# Designing a minibinder for a DUF2023 protein

Binding a surface rich in glutamine, arginine and glutamate poses a chemical problem. These side chains are flexible and well hydrated, so a partner must repay the cost of displacing water, either with well-placed polar bonds or by packing against their carbon stems. Our example is a DUF2023 domain-containing protein from Azomonas macrocytogenes, paired with a 64-residue minibinder.

Target sequence: MAQSTYQVKPPAVACFGQYLYEYRKGVRQLFMLTMSPNEAQGMKKRLERESIDCHIQEICPTKVNLYFGRTSCVEVVRAIVNKPLYELTSEEDFILGTLLGYDIQQQCLRFLTRTGRQSQERMVIH

Starting binder: MEVWLRYIPIRAKVPSGKEVERPVMVIIDAKTGEVLSAEIQGEIEFDMDNPEERKLIEDAVARN

Structure prediction before any mutation:
């Protein structure tokens, strides 16, 4: 599986500051960032200084997912993200997507698709 | 603009080397049928200007 080098995701460091701002304003309660293990350790130290709960999930030796936010949300992450994300049940997947604040219409269609009830949805985008 | 939102399965190799079926979210122009974008949320954004990636997605759409 090869990823295109043309699609560059924003650096985790740049996203982290914005997510902390959103957290403190109460906009979202749980966040996920993909980064290197070294970056995650640095961000974990910052989160600890600010008394914000987090959980680190190893994806591979060079990549981890850092989840952070309200303690209750992070505890749910610990309970279901104890396995690779592709092994989540449809229900666990839906819970996680909803907690992360992903678009509800997209999460519902994803759930319906995974459970064999719907395969597409018509939308209007800007 | 009107689009179709679809989740279609694509076999992909995860970092461990294992091949798994991953749901790819695909946005399709409802008028022309053109694939506008494709991604695995939180992981991969496919480059529709890359011919190999475009073919991968289009083949998967056609199979489903």

All structures and binding effects here are computed predictions, not measurements. Each variant makes one replacement in the template, the best binder so far. The starting binder has no reliably modelled pose, so we begin without contacts to reason from.

## The binder's strands and loops

Val3 to Leu lengthens a nonpolar side chain in the binder's first strand. The predicted classification is affinity-reducing. The pose remains uncertain. Valine generally suits strands better than leucine does, which may contribute.

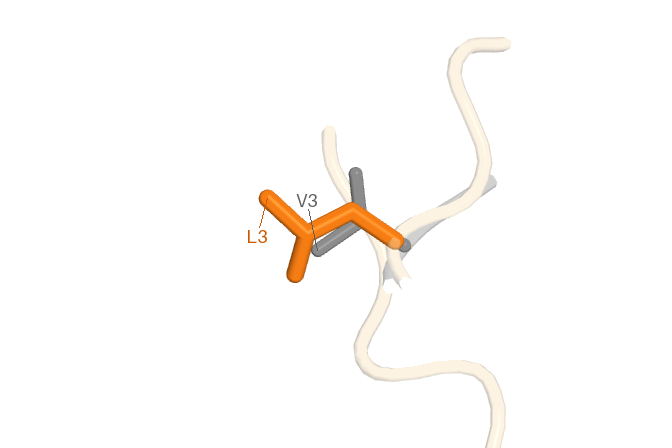
Val3 to Leu, with the old binder laid onto the new pose and no target residue close enough to draw; close-ups show the old side chain in gray, the new in orange and target residues in blue. Each close-up shows one of several predicted models, with close polar atoms joined by dashes; the discussion ignores those that don't recur across predictions.

Next door, Trp4 to Glu exchanges a large aromatic ring for a negative charge. The modelled binder becomes less sticky toward the target. Again no dependable pose emerges, though losing so much nonpolar surface is a plausible cost.

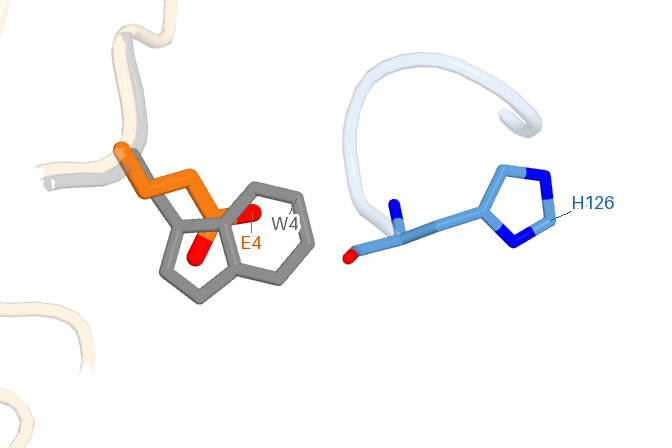
Trp4 to Glu near target His126, with the old binder laid onto the new pose.

Lys18 to Arg, in the second strand, keeps the positive charge but spreads it over a broader group. Predicted binding is on par with the template's. The pose stays unresolved, and Lys18 is retained.

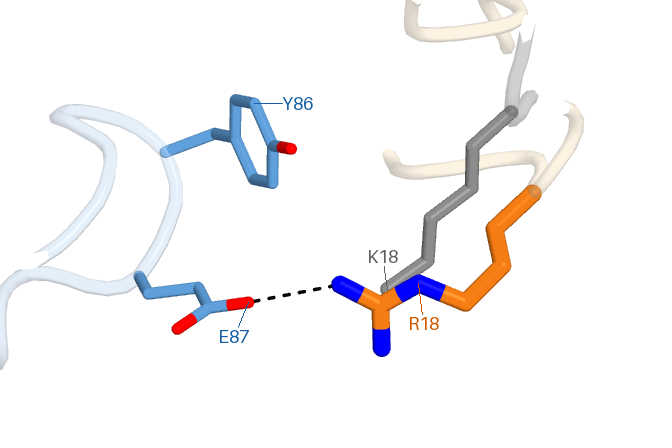
Lys18 to Arg, with target Tyr86 and Glu87.

Phe46 to Glu puts an acid in place of an aromatic loop residue. This binder is expected to engage the target less tightly than the template does. With no trustworthy pose, we cannot tell whether the ring matters to the fold or to the interface.

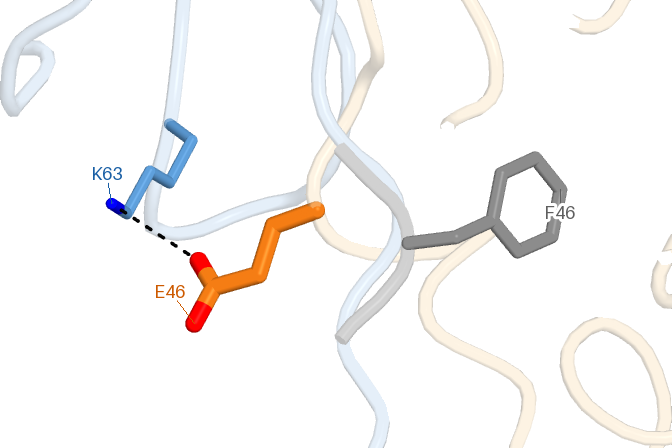
Phe46 to Glu near target Lys63, with the old binder laid onto the new pose.

Glu2 to Ser shortens a first-strand side chain and removes its charge. The variant is predicted to be a worse binder than the template. Its placement is also uncertain, so no particular contact can be blamed.

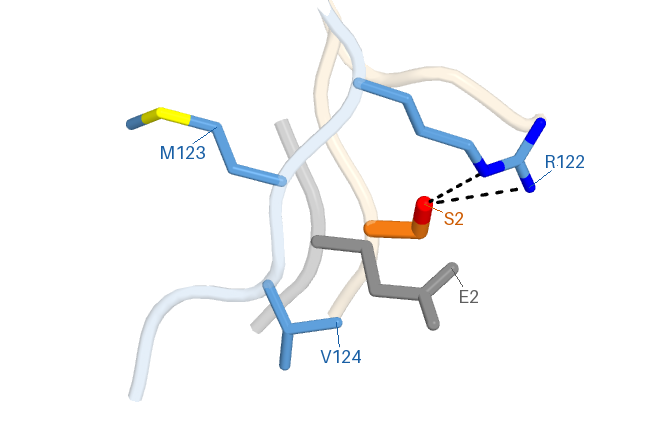
Glu2 to Ser, with target Arg122, Met123 and Val124.

Val24 to Leu adds a carbon and moves the branch point of a second-strand side chain. Computed binding falls below the template's. There is still no firm pose to explain why.

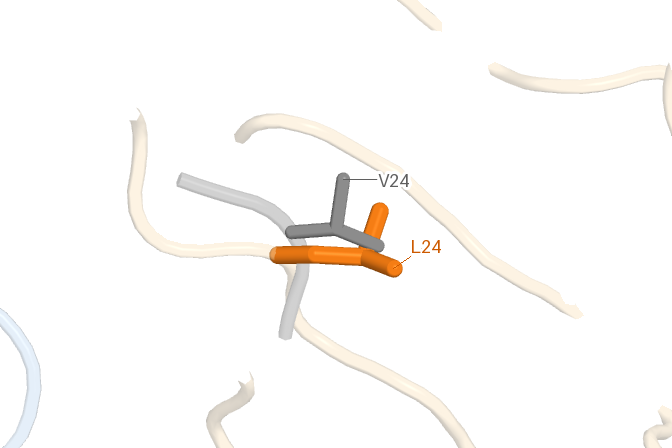
Val24 to Leu, with no target residue close enough to draw.

Ala30 to Val enlarges a small loop residue that has no established contact. The predicted classification is affinity-enhancing, and this variant becomes the template. A credible pose now appears, with Val30 resting against target Arg122. The extra methyl groups probably cover part of the arginine, a reminder that charged residues also offer surface for packing.

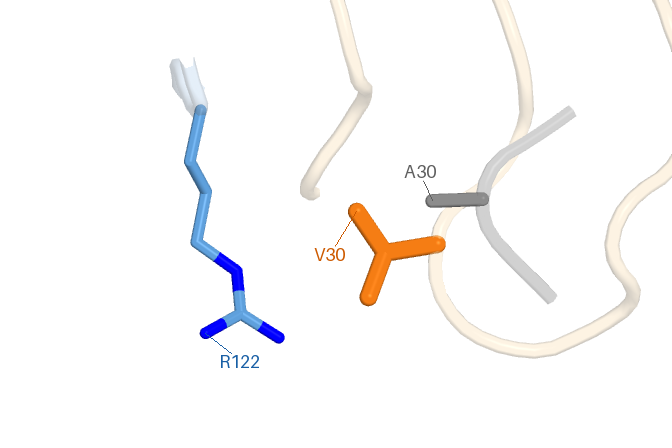
Ala30 to Val, with target Arg122.

## The first strand and the sheet beside it

Leu5 to Ile alters a residue that lies against target Gln106, Leu109 and Met123 and shares a backbone hydrogen bond with target Glu121. The replacement makes the modelled binder less sticky, and the pose becomes unreliable again. Since the two side chains are isomers, shape is the likely issue: isoleucine branches next to the backbone and may not fit where leucine does.

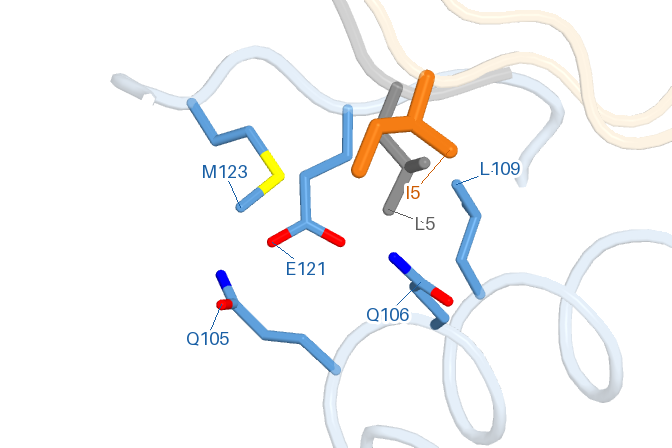
Leu5 to Ile, with target Gln105, Gln106, Leu109, Glu121 and Met123.

Arg6 to Gln shortens and neutralizes a side chain that packs against target Gln120. Predicted binding is inferior to the template's, and here too the pose is no longer dependable. Arginine's reach or its charge may help seat the strand, but this variant cannot separate the two.

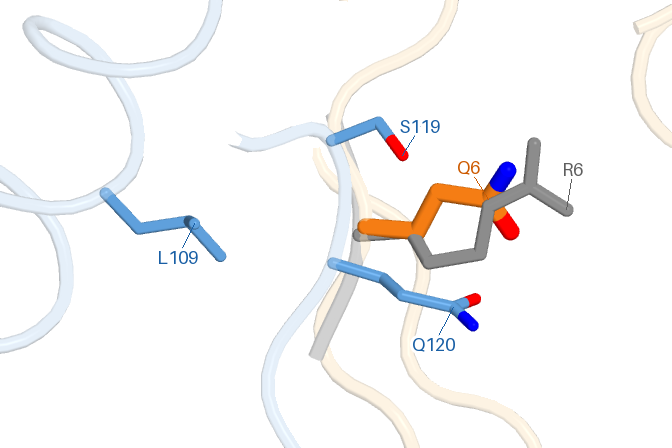
Arg6 to Gln, with target Leu109, Ser119 and Gln120.

Val24 to Met returns to a position with no persistent target contact. This binder is expected to engage the target more tightly, and it becomes the template. Met24 makes no lasting contact either, and three others disappear: binder Pro15 with target Cys60, binder Gln41 with target Gln106, and binder Phe46 with target Tyr6. The contacts do not explain the gain. Flexible, unbranched methionine may settle within the binder better than valine or leucine, although leucine was tried in a different template.

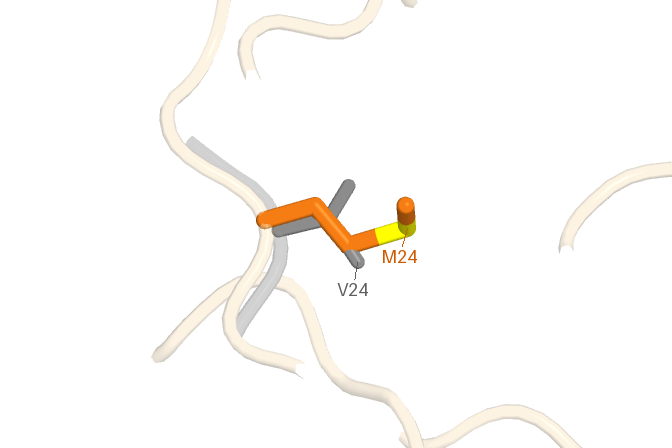
Val24 to Met, with no target residue close enough to draw.

Tyr7 to Phe removes a hydroxyl from a ring that lies on target Gln106, Leu109, Arg110 and Thr113. The tyrosine also hydrogen-bonds to the backbone of target Gln106, and its own backbone pairs with that of target Ser119. The variant is predicted to be a far better binder and is carried forward as the template.

Phe7 keeps the ring's packing partners but neither hydrogen bond, while binder Gln41 gains hydrogen bonds to target Gln106 and Arg110. A reasonable inference is that the hydroxyl cost more in lost hydration or crowding than its bond repaid. Removing it may let the ring and Gln41 both sit better against the target helix.

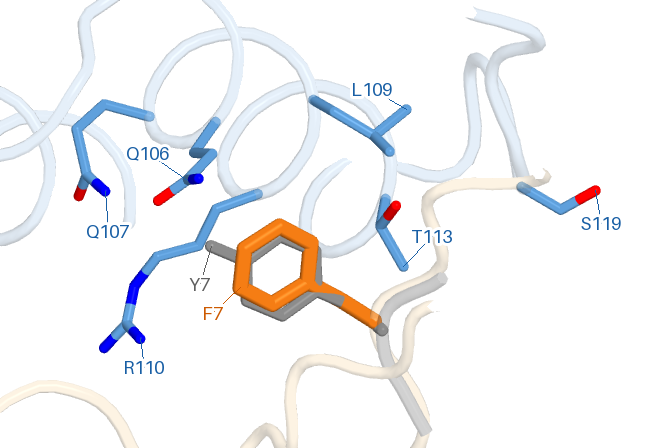
Tyr7 to Phe, with target Gln106, Gln107, Leu109, Arg110, Thr113 and Ser119.

## The fourth strand, the helix and the periphery

Ile44 to Thr places a smaller, polar side chain where the binder's fourth strand packs against target Tyr6. Computed binding drops far below the template's. Thr44 only grazes target Lys9, the pose shifts, and binder Gln41 loses its bond to target Arg110. The fit of isoleucine against the tyrosine ring probably helps hold the whole binder in position.

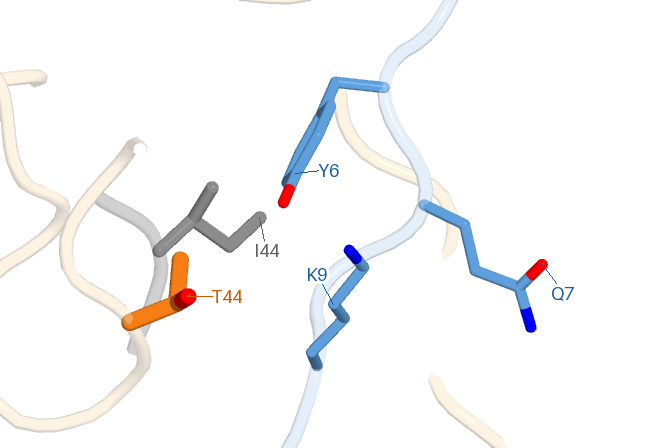
Ile44 to Thr, with target Tyr6, Gln7 and Lys9.

Leu56 to Tyr changes a residue in the binder's helix that has no regular contact with the target. The predicted classification is affinity-neutral, and Leu56 stays. The tyrosine just brushes target Gln3, apparently too lightly to matter.

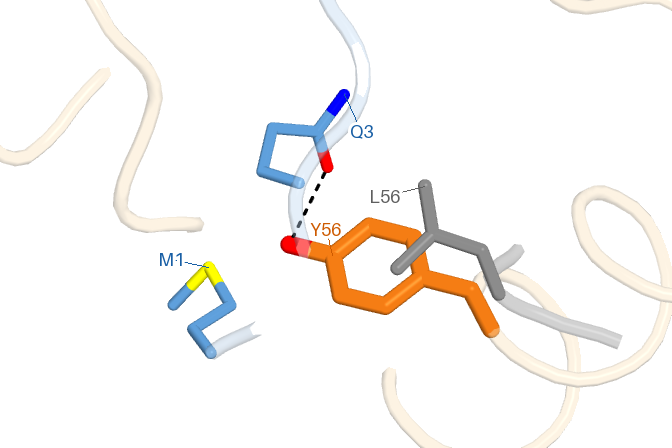
Leu56 to Tyr, with target Met1 and Gln3.

Arg63 to Ile removes a charge near the end of that helix, also without a stable target contact. The modelled binder becomes much less sticky. Ile63 finds no partner, and the pose moves. Binder Glu2 loses its salt bridge to target Arg122, while binder Pro23 and Gln41 lose their contacts with target Arg110. The effect seems indirect, perhaps because isoleucine suits a helix end less well or because the charge supports the binder's fold.

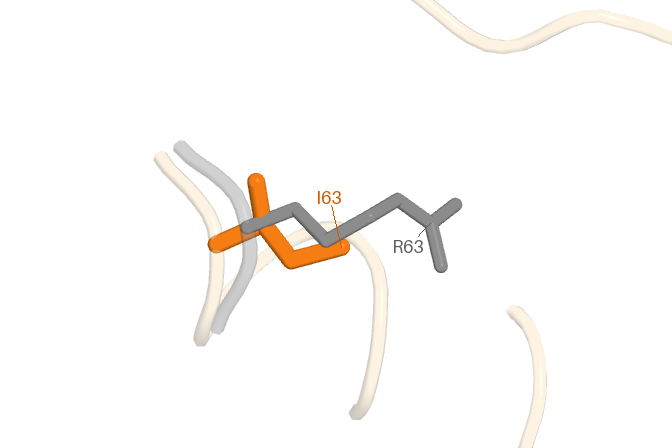
Arg63 to Ile, with the old binder laid onto the new pose and no target residue close enough to draw.

Glu34 to Lys reverses the charge of a loop residue that does not consistently touch the target. Predicted binding is inferior to the template's. Lys34 makes no steady contact, although the backbone of binder Gly42 gains a hydrogen bond to target Lys9. The contacts leave the decline unexplained; added positive charge may be unwelcome near a site bearing arginine and lysine.

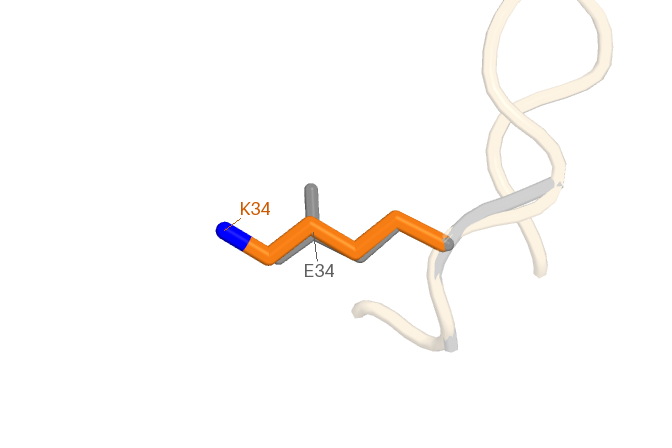
Glu34 to Lys, with no target residue close enough to draw.

Glu45 to His alters a fourth-strand residue whose backbone hydrogen-bonds to the backbone of target Gln7. This binder is expected to engage the target less tightly. His45 has no sustained contact, and the bond from binder Gln41 to target Arg110 is lost too. Histidine has the same backbone groups as glutamate, so the side chain presumably affects how the strand lines up.

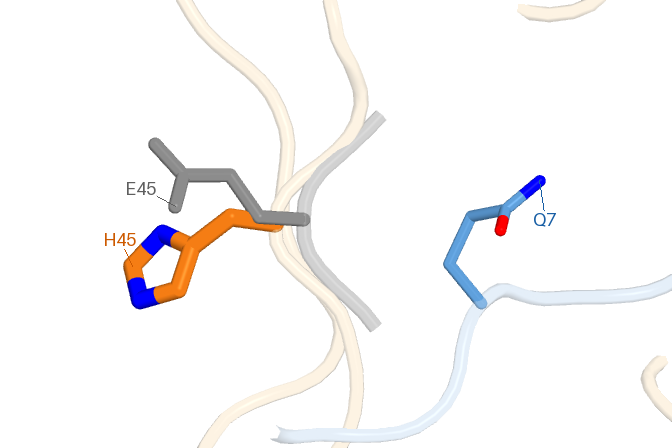
Glu45 to His, with target Gln7.

Ile44 to Trp tries a large aromatic side chain in place of the isoleucine that meets target Tyr6. The variant is predicted to be a worse binder. Trp44 keeps no steady hold on the target. Elsewhere, binder Arg22 now packs against target Tyr86 but also approaches target Arg110, a like charge. Taken with threonine, this suggests that position 44 needs the right size and shape as well as nonpolar character.

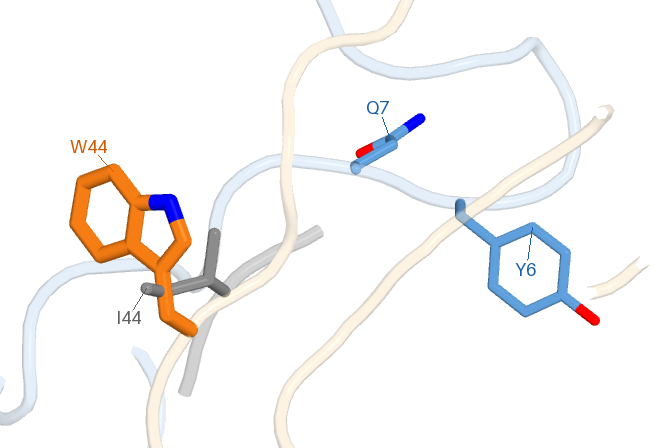
Ile44 to Trp, with target Tyr6 and Gln7.

Glu43 to Gly removes a side chain that lightly touches target Gln7 and Lys9. Computed binding falls below the template's. Those contacts vanish, while binder Pro15 gains packing against target Lys63. Glycine may loosen the fourth strand, and it also gives up any attraction between the acid and target Lys9.

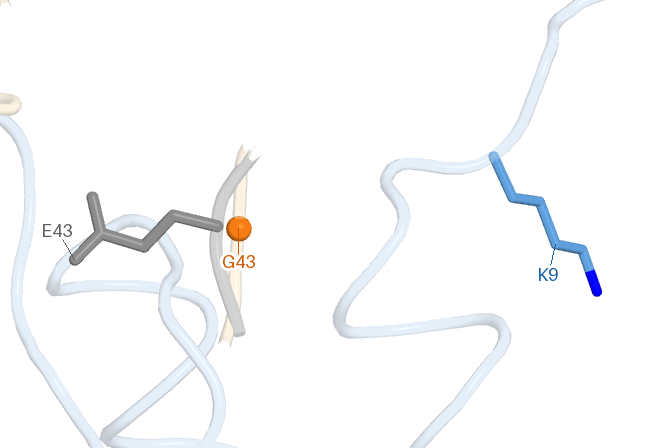
Glu43 to Gly, with target Lys9.

## The assembled interface

The best design carries Ala30 to Val, Val24 to Met and Tyr7 to Phe. It is predicted to bind far better than the starting binder, and its interface is modelled with confidence.

Final binder: MEVWLRFIPIRAKVPSGKEVERPMMVIIDVKTGEVLSAEIQGEIEFDMDNPEERKLIEDAVARN

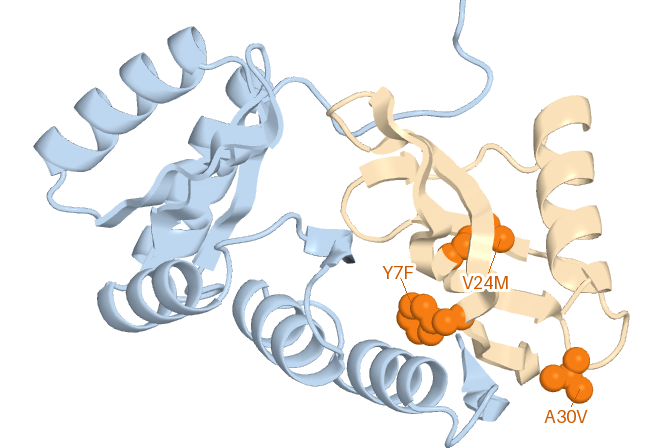
The final complex, with the target in pale blue, the binder in pale orange and the side chains that differ from the start as orange spheres.

The predictions favor a binder that pairs its first strand with the target's, through backbone bonds from binder Met1, Val3 and Leu5 to target Ile125, Met123 and Glu121. Along that strand they favor an acid at position 2 for target Arg122, valine at 3 against target Met123 and Ile125, tryptophan at 4 over target residues 120 to 122, and arginine at 6 beside target Gln120. A compact nonpolar residue at binder position 30 adds packing on target Arg122.

Against the target helix running through Gln106 to Thr113, the models prefer leucine at binder position 5 and a ring without a hydroxyl at 7. Binder Gln41 supplies the polar complement, hydrogen-bonding to target Gln106, Gln107 and Arg110. Near the target's N-terminus, they favor a medium-sized nonpolar residue at binder position 44 for target Tyr6, flanked by glutamates at 43 and 45, with the latter pairing through its backbone with target Gln7.

The predictions argue against branching next to the backbone at binder position 5, a small polar or very bulky residue at 44, and glycine at 43. They also favor keeping binder Met24, Glu34 and Arg63, which influence modelled binding without any steady contact with the target.